# Editing a minibinder against a bacterial epimerase/dehydratase family protein

The binder covers a surface made of the target's N-terminal strand, the loops that follow it and a neighbouring helix. The target is a bacterial protein of the NAD-dependent epimerase/dehydratase family, and the binder has 94 residues.

Target sequence: MSVRLAAIWGPLGRPDSPFVALPRLVHGAARGTVPDRPAYAEDGIDLCHVEDCARGIALVQTAERLAHRTYNVGGGRVVRDAEVADAIRAARPDAALPLLAGRTPGAPDADAHLDLGRITADTGYRPVHDIRPRIAAYLDWLDGHPR

Starting binder: SEEEEEEYMEEQLEWVFEYLMPYLKKLKEEEEEEEEEEEEEEEEEEEEEEEELEEIYKLLKKAKPLPKVRPYQGIRFSEKLRKALRKFLKKFLN

A model of the two together, with the target as the first chain:
């Protein structure tokens, strides 16, 4: 059986991602630097916090009964990079967060976020970690673990 | 190109493993209590758990990605991997 994952994020991930802006924005704010690659305010992706991701996988793999062969684990919505920046500013008001207007040219396809109907129905999984408190925790973690 | 797509998929899989395995270890640590009766017995239990985690990690690394090349990655769980995960996780989630 198979599992499809939304974009995973959290303190143990790479400081830079080729696919999402969140790590470079968070790490830049923690370092007091501006990321080399720009972020676009309207770019978005289904972000799934690593704790939700791990819990979702555990629920699927330990379920007594699964009606399907493929399950999605995700955050349930698209998070825009402007929202990420707002969350960072809420925790670090002085952070330099240069965002370009609009979307990256040639923006991604129509599949915005993963549908969670199957995993919720069969396991009760739902995402529980909101971007704002988890970004604050990520920044606090980086203060104790510089990278 | 196709080699770039293969590198992309491998990167996504490495990201999953880098996030997943430390979190599973953290869940295990939250259930730990101090034990007595010495290092030898405790050492054997730790070695057994480490071997189980290593087996799970090896099986996760062998798991094939789904053919879809989108920002969202998929992982096929073999029956062997699923069985190992169920055995390990049920020890700590009950």
């Amino acid at each position: 059986m198979s599992v499809r994952l939304a974009a995973i994020w959290g303190p143990l991930g790479r400081p830079d991602s080729p696919f999402v802006a969140l790590p470079r924005l968070v790490h830049g704010a923690a370092r007091g630097t501006v990321p080399d690659r720009p972020a676009y305010a309207e770019d978005g992706i289904d972000l799934c916090h690593v704790e939700d991701c791990a819990r979702g996988i555990a629920l699927v793999q330990t379920a007594e009964r699964l009606a399907h062969r493929t399950y999605n684990v995700g955050g349930g919505r698209v998070v825009r990079d402007a929202e990420v920046a707002d969350a960072i500013r809420a925790a670090r008001p002085d952070a330099a967060l240069p965002l370009l207007a609009g979307r990256t040219p040639g923006a991604p396809d129509a599949d915005a976020h993963l549908d969670l109907g199957r995993i919720t129905a069969d396991t009760g999984y739902r995402p529980v970690h909101d971007i704002r408190p988890r970004i604050a925790a990520y920044l606090d973690w980086l203060d104790g673990h510089p990278r | 190109s196709e080699e770039e797509e293969e590198e992309y998929m491998e990167e996504q899989l490495e990201w999953v493993f880098e996030y997943l395995m430390p979190y599973l270890k953290k869940l295990k640590e939250e259930e730990e209590e101090e034990e007595e009766e010495e290092e030898e017995e405790e050492e054997e239990e730790e070695e057994e758990e480490e071997e189980e985690l290593e087996e799970i990690y090896k099986l996760l690394k062998k798991a094939k990605p789904l053919p879809k090349v989108r920002p969202y990655q998929g992982i096929r769980f073999s029956e062997k991997l699923r069985k190992a995960l169920r055995k390990f996780l049920k020890k700590f989630l009950n």

All structures and outcomes here are computed, not measured. Each candidate is built from, and compared with, the best design so far, called the incumbent.

## Aspartate for Trp15, isoleucine for Gln73, threonine for Gly74

Binder Trp15 grazes target Ile8. On the binder's strand, Gln73 pairs backbones with target Leu5, and Gly74 brushes target Val3 and Arg4. Are aspartate, isoleucine and threonine in their respective places harmful or helpful?

Helpful, by prediction, and this candidate becomes the incumbent. Asp15 finds no steady partner, Ile73 keeps the pairing, and Thr74 touches only lightly. Isoleucine and threonine favor strands and may steady this one, but no edit can be credited alone.

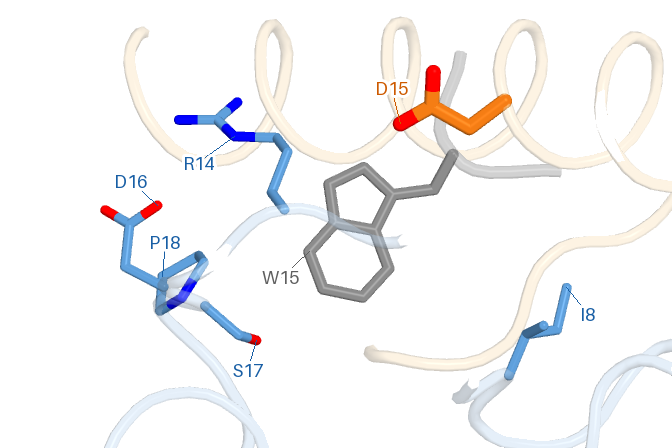
Aspartate in place of Trp15 near target Ile8, Arg14 and Asp16, with the old side chain gray, the new one orange and target residues blue. Dashes in these pictures mark polar contacts in a single prediction; some don't hold up in repeat predictions, and the text doesn't count them.

## Glutamine for Glu11

Glu11, in the binder's first helix, forms a salt bridge with target Arg14. Would you expect glutamine in its place to loosen the hold?

No, the predicted hold is about the same, and the incumbent stays. Gln11 rests against the arginine, suggesting that the charge pairing is dispensable.

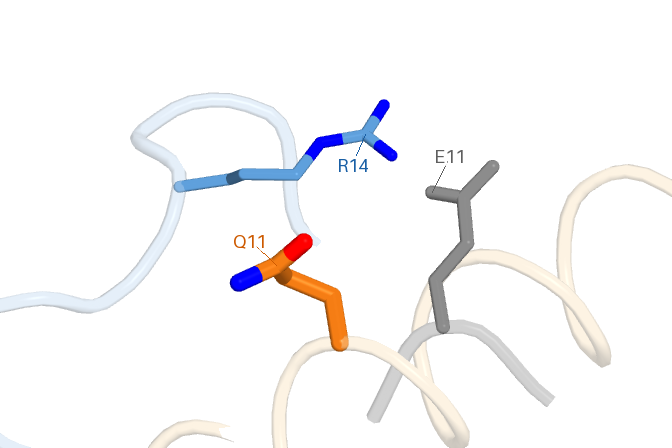
Glutamine in place of Glu11, beside target Arg14.

## Aspartate for Tyr23, leucine for Phe77, tyrosine for Arg86

Binder Tyr23 grazes target Arg55. Binder Phe77 pairs backbones with target Met1 and lies against it, Val3, Ile57 and Gln61. Binder Arg86 hydrogen-bonds to the target backbone at Gln61 and Ala63. Do aspartate, leucine and tyrosine, respectively, do anything to binding?

Yes, they greatly weaken it in the prediction and are discarded. No reliable pose emerges. Shrinking the well-surrounded Phe77 is a plausible cause, though the edits cannot be separated.

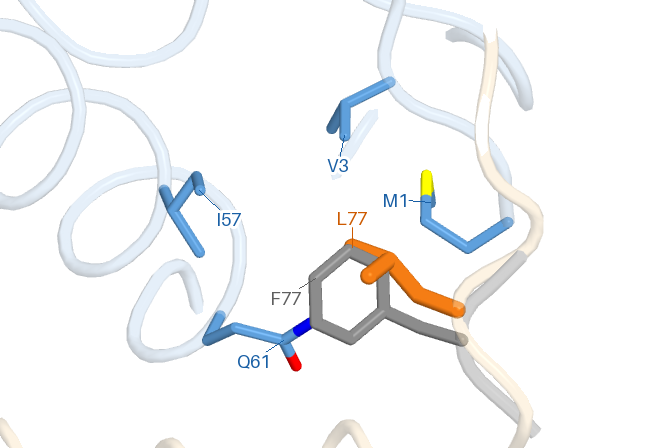
Leucine in place of Phe77, with target Met1, Val3, Ile57 and Gln61.

## Phenylalanine for Leu66

Leu66, in a binder loop, just reaches target Ser2. If you tried phenylalanine there, what would you anticipate?

Essentially no predicted change, so the incumbent stands. The ring makes no lasting contact, probably because this position is peripheral.

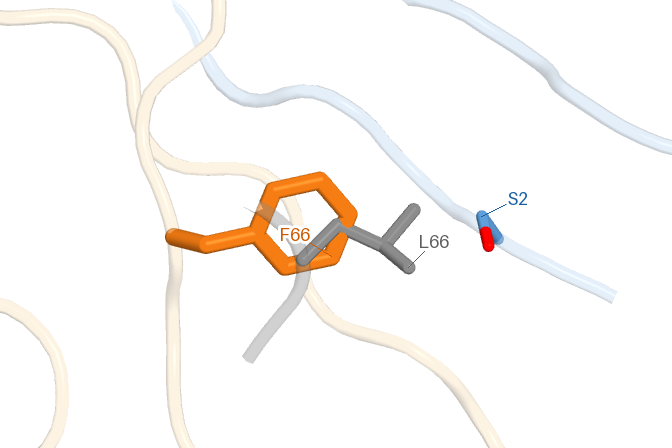
Phenylalanine in place of Leu66, near target Ser2.

## Methionine for Leu85

Leu85, in the binder's third helix, leans on target Gln61. Is methionine in its place an upgrade or a downgrade?

A large predicted upgrade, and the new incumbent. Met85 still meets target Gln61, while binder Leu20 and Tyr23 gain contact with target Ala58 and binder Lys90 loses its salt bridge to target Glu64. The flexible, unbranched side chain may let the helices settle better.

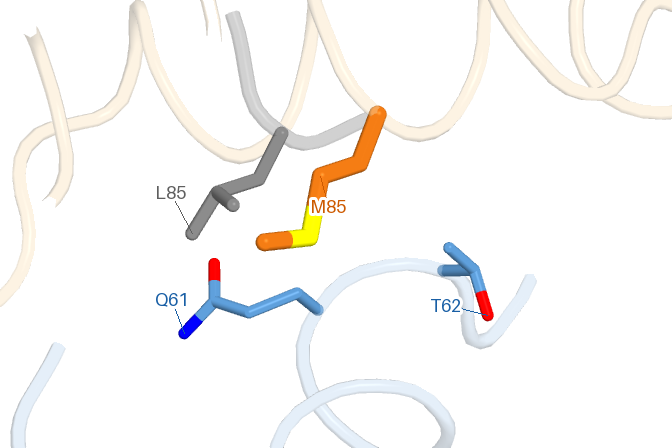
Methionine in place of Leu85, with target Gln61 and Thr62.

## Tyrosine for Gln12, asparagine for Val16, glycine for Thr74

Binder Gln12 rests on target Ile8 and hydrogen-bonds to its backbone. Binder Val16 nestles among target Ile8, Val50, Cys53 and Ala54, while Thr74 skims the target's strand. Are tyrosine, asparagine and glycine, respectively, harmful or helpful?

Very harmful, the prediction says, and none is kept. The pose shifts, Tyr12 and Gly74 make only glancing contacts, and Asn16 retains just target Ile8. Lost nonpolar packing and the missing hydrogen bond could both contribute.

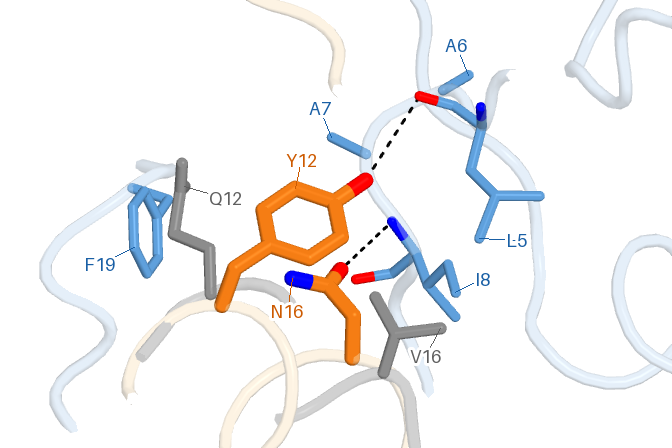
Asparagine for Val16 and tyrosine for Gln12 near target Leu5, Ile8 and Phe19, with the old binder overlaid on the new pose.

## Asparagine for Val16

Would you expect asparagine alone, in place of Val16 in that nonpolar pocket, to loosen the hold?

Yes, the modelled hold loosens sharply, and valine stays. The pose again shifts, and Asn16 loses target Val50, Cys53 and Ala54. Its amide probably finds too few hydrogen-bond partners to repay burial.

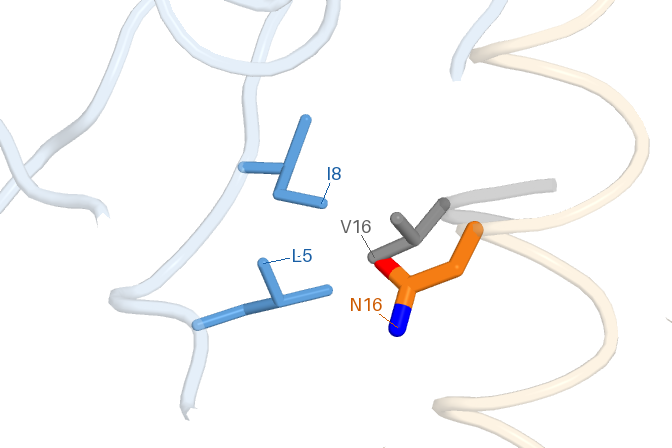
Asparagine in place of Val16 near target Leu5 and Ile8, with the old binder overlaid on the new pose.

## Leucine for Tyr19

Tyr19, in the binder's first helix, lies across target Leu12, Val50 and Glu51. Does leucine in its place do anything to binding?

Yes, it weakens predicted binding greatly and is dropped. Leu19 gains target Ile8 and Gly13 but loses Glu51, and binder Glu5 and Tyr8 lose contacts with the target's loop. The broad ring may help seat the whole helix.

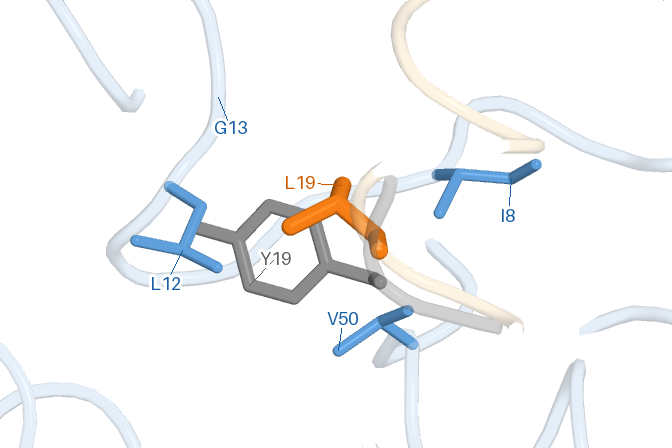
Leucine in place of Tyr19 among target Ile8, Leu12, Gly13 and Val50, with the old binder overlaid on the new pose.

## Arginine for Tyr8, lysine for Glu11

Binder Tyr8 covers target Arg14, Ser17, Pro18 and Phe19, hydrogen-bonding to the serine, while Glu11 pairs with that arginine. What would you anticipate from arginine at 8 and lysine at 11?

A steep predicted decline, so both are rejected. Arg8 keeps only target Pro18, and Lys11 has no steady contact. Losing the ring, adding positive charge near target Arg14, or both may be responsible.

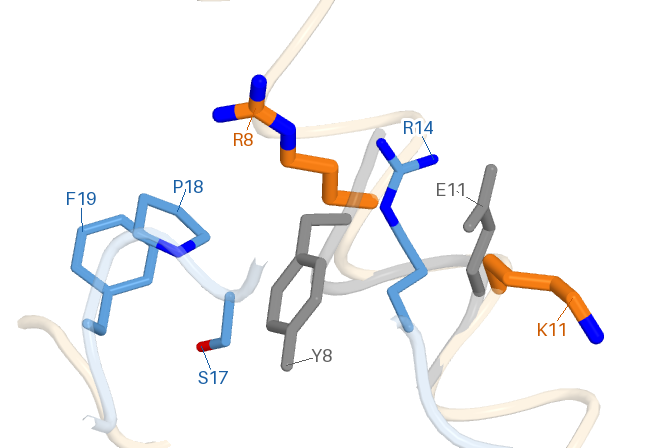
Arginine for Tyr8 and lysine for Glu11, with target Arg14, Ser17, Pro18 and Phe19.

## Lysine for Leu13

Binder Leu13 only brushes target Leu5 and Ile8. Is lysine in its place an upgrade or a downgrade?

A large predicted downgrade, and leucine remains. Lys13 makes no steady contact, and binder Ile75 loses its packing on target Leu5. Such light contacts hardly explain the drop; perhaps leucine supports the binder's own core.

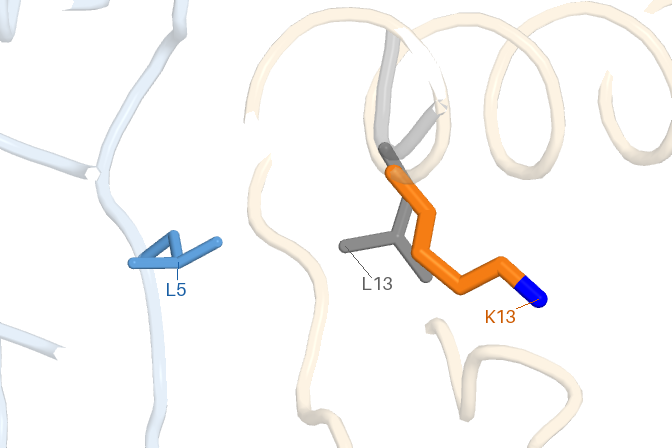
Lysine in place of Leu13, near target Leu5.

## Tyrosine for Gln12

Binder Gln12 both packs and hydrogen-bonds at target Ile8. Is tyrosine alone in its place harmful or helpful?

Very harmful to the modelled complex, so it is set aside. A hydrogen bond to that backbone survives, but binder Val16 loses target Val50 and Ala54, and binder Leu20 loses target Ala58. The bulky ring may prop the helix away.

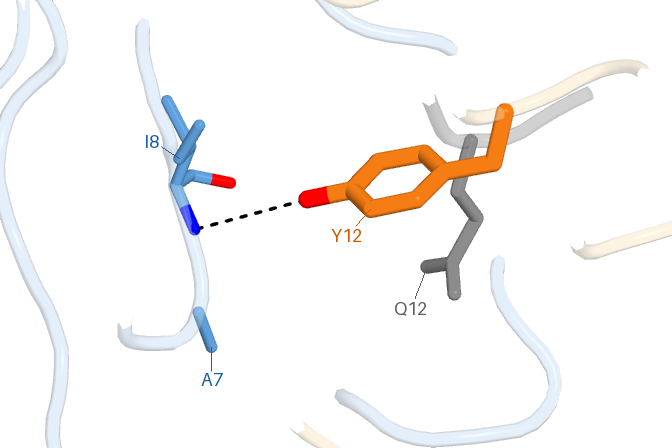
Tyrosine in place of Gln12 near target Ala7 and Ile8, with the old binder overlaid on the new pose.

## Alanine for Glu11

Would you expect alanine in place of Glu11, the partner of target Arg14, to loosen the hold?

No, the computed hold hardly moves, and the incumbent stays. Ala11 scarcely reaches the arginine. As the glutamine suggested, this salt bridge seems to add little.

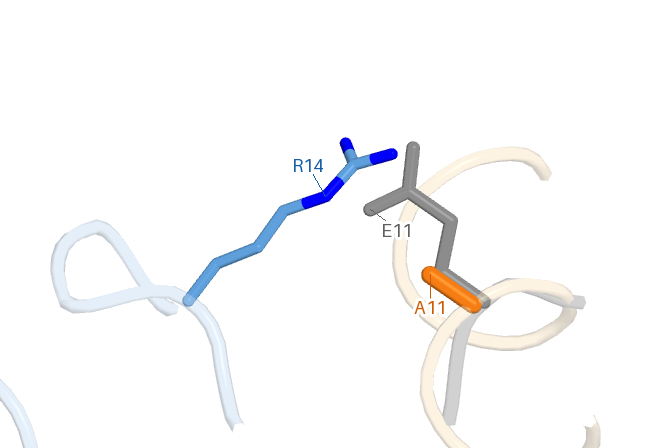
Alanine in place of Glu11, beside target Arg14.

## Valine for Leu20, arginine for Lys90

Binder Leu20 sits on target Ala54 and Ala58, while Lys90 has no steady partner. Do valine at 20 and arginine at 90 do anything to binding?

Not really; the prediction is neutral, and neither is adopted. Val20 keeps target Ala54, and Arg90 grazes target Glu64. A smaller nonpolar side chain seems tolerable at 20, at least in this pairing.

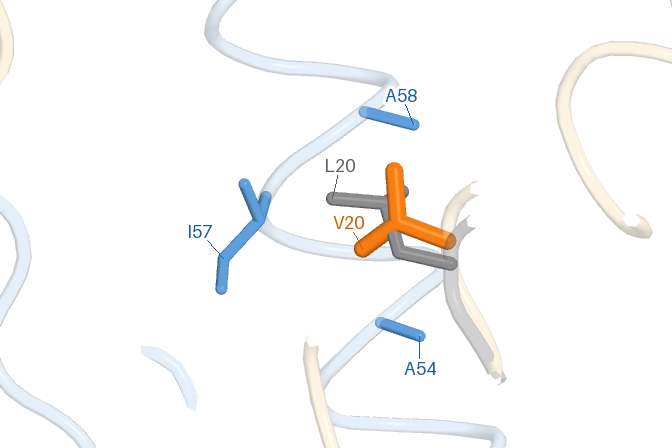
Valine in place of Leu20, with target Ala54, Ile57 and Ala58.

## Leucine for Lys68, valine for Arg86

Lys68, in a binder loop, has no lasting target contact. Binder Arg86 leans on target Thr62 and hydrogen-bonds to the backbone there and at Ala63. What would you anticipate from leucine at 68 and valine at 86?

A predicted improvement, giving a new incumbent. Leu68 reaches target Phe19, and Val86 keeps target Thr62 without the hydrogen bonds. Covering the phenylalanine may help, though neither edit is tested alone.

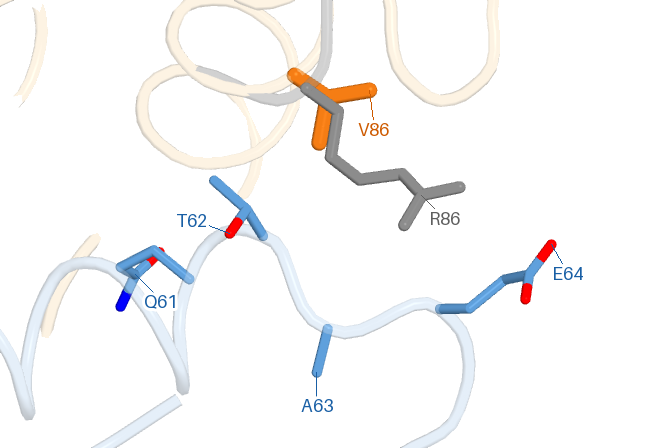
Valine in place of Arg86, with target Gln61, Thr62, Ala63 and Glu64.

## Tyrosine for Gln12, alongside Leu68 and Val86

Binder Gln12 still packs and hydrogen-bonds at target Ile8. In this incumbent, is tyrosine there an upgrade or a downgrade?

A severe predicted downgrade, and glutamine stays. No trustworthy pose emerges, so contacts offer no explanation, though crowding would fit the earlier tyrosine candidates.

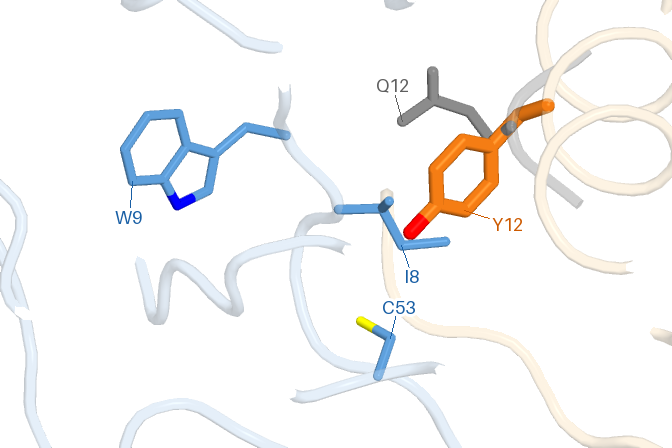
Tyrosine in place of Gln12 near target Ile8, Trp9 and Cys53, with the variant overlaid on the earlier design's pose.

## The resulting design

The best design carries Asp15, Leu68, Ile73, Thr74, Met85 and Val86. Its interface is modelled with confidence, and it is predicted to bind far better than the start.

Final binder: SEEEEEEYMEEQLEDVFEYLMPYLKKLKEEEEEEEEEEEEEEEEEEEEEEEELEEIYKLLKKAKPLPLVRPYITIRFSEKLRKAMVKFLKKFLN

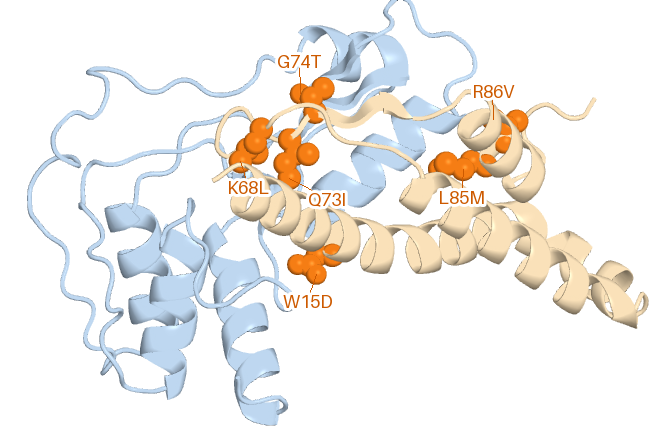
The whole final complex, with the target pale blue, the binder pale orange and side chains that differ from the start as orange spheres.

## What this target wants

The predictions favor a closely seated first helix in the binder: small, nonpolar Val16 in the pocket by target Val50, slender Gln12 at target Ile8, aromatic Tyr19, nonpolar Leu13 and probably aromatic Tyr8. Position 11 tolerates glutamine or alanine.

They also favor methionine at binder position 85, against target Ala58, Gln61 and Thr62. The best model pairs binder positions 73, 75 and 77 with the target's strand, rests Tyr72 on target Ile45 and Leu114, and covers target Phe19 with Leu68.

The predictions argue against tyrosine at 12, lysine at 13, asparagine at 16 and leucine at 19. Shrinking Phe77 and placing positive charges near target Arg14 are also suspect, though both are tested only in combination.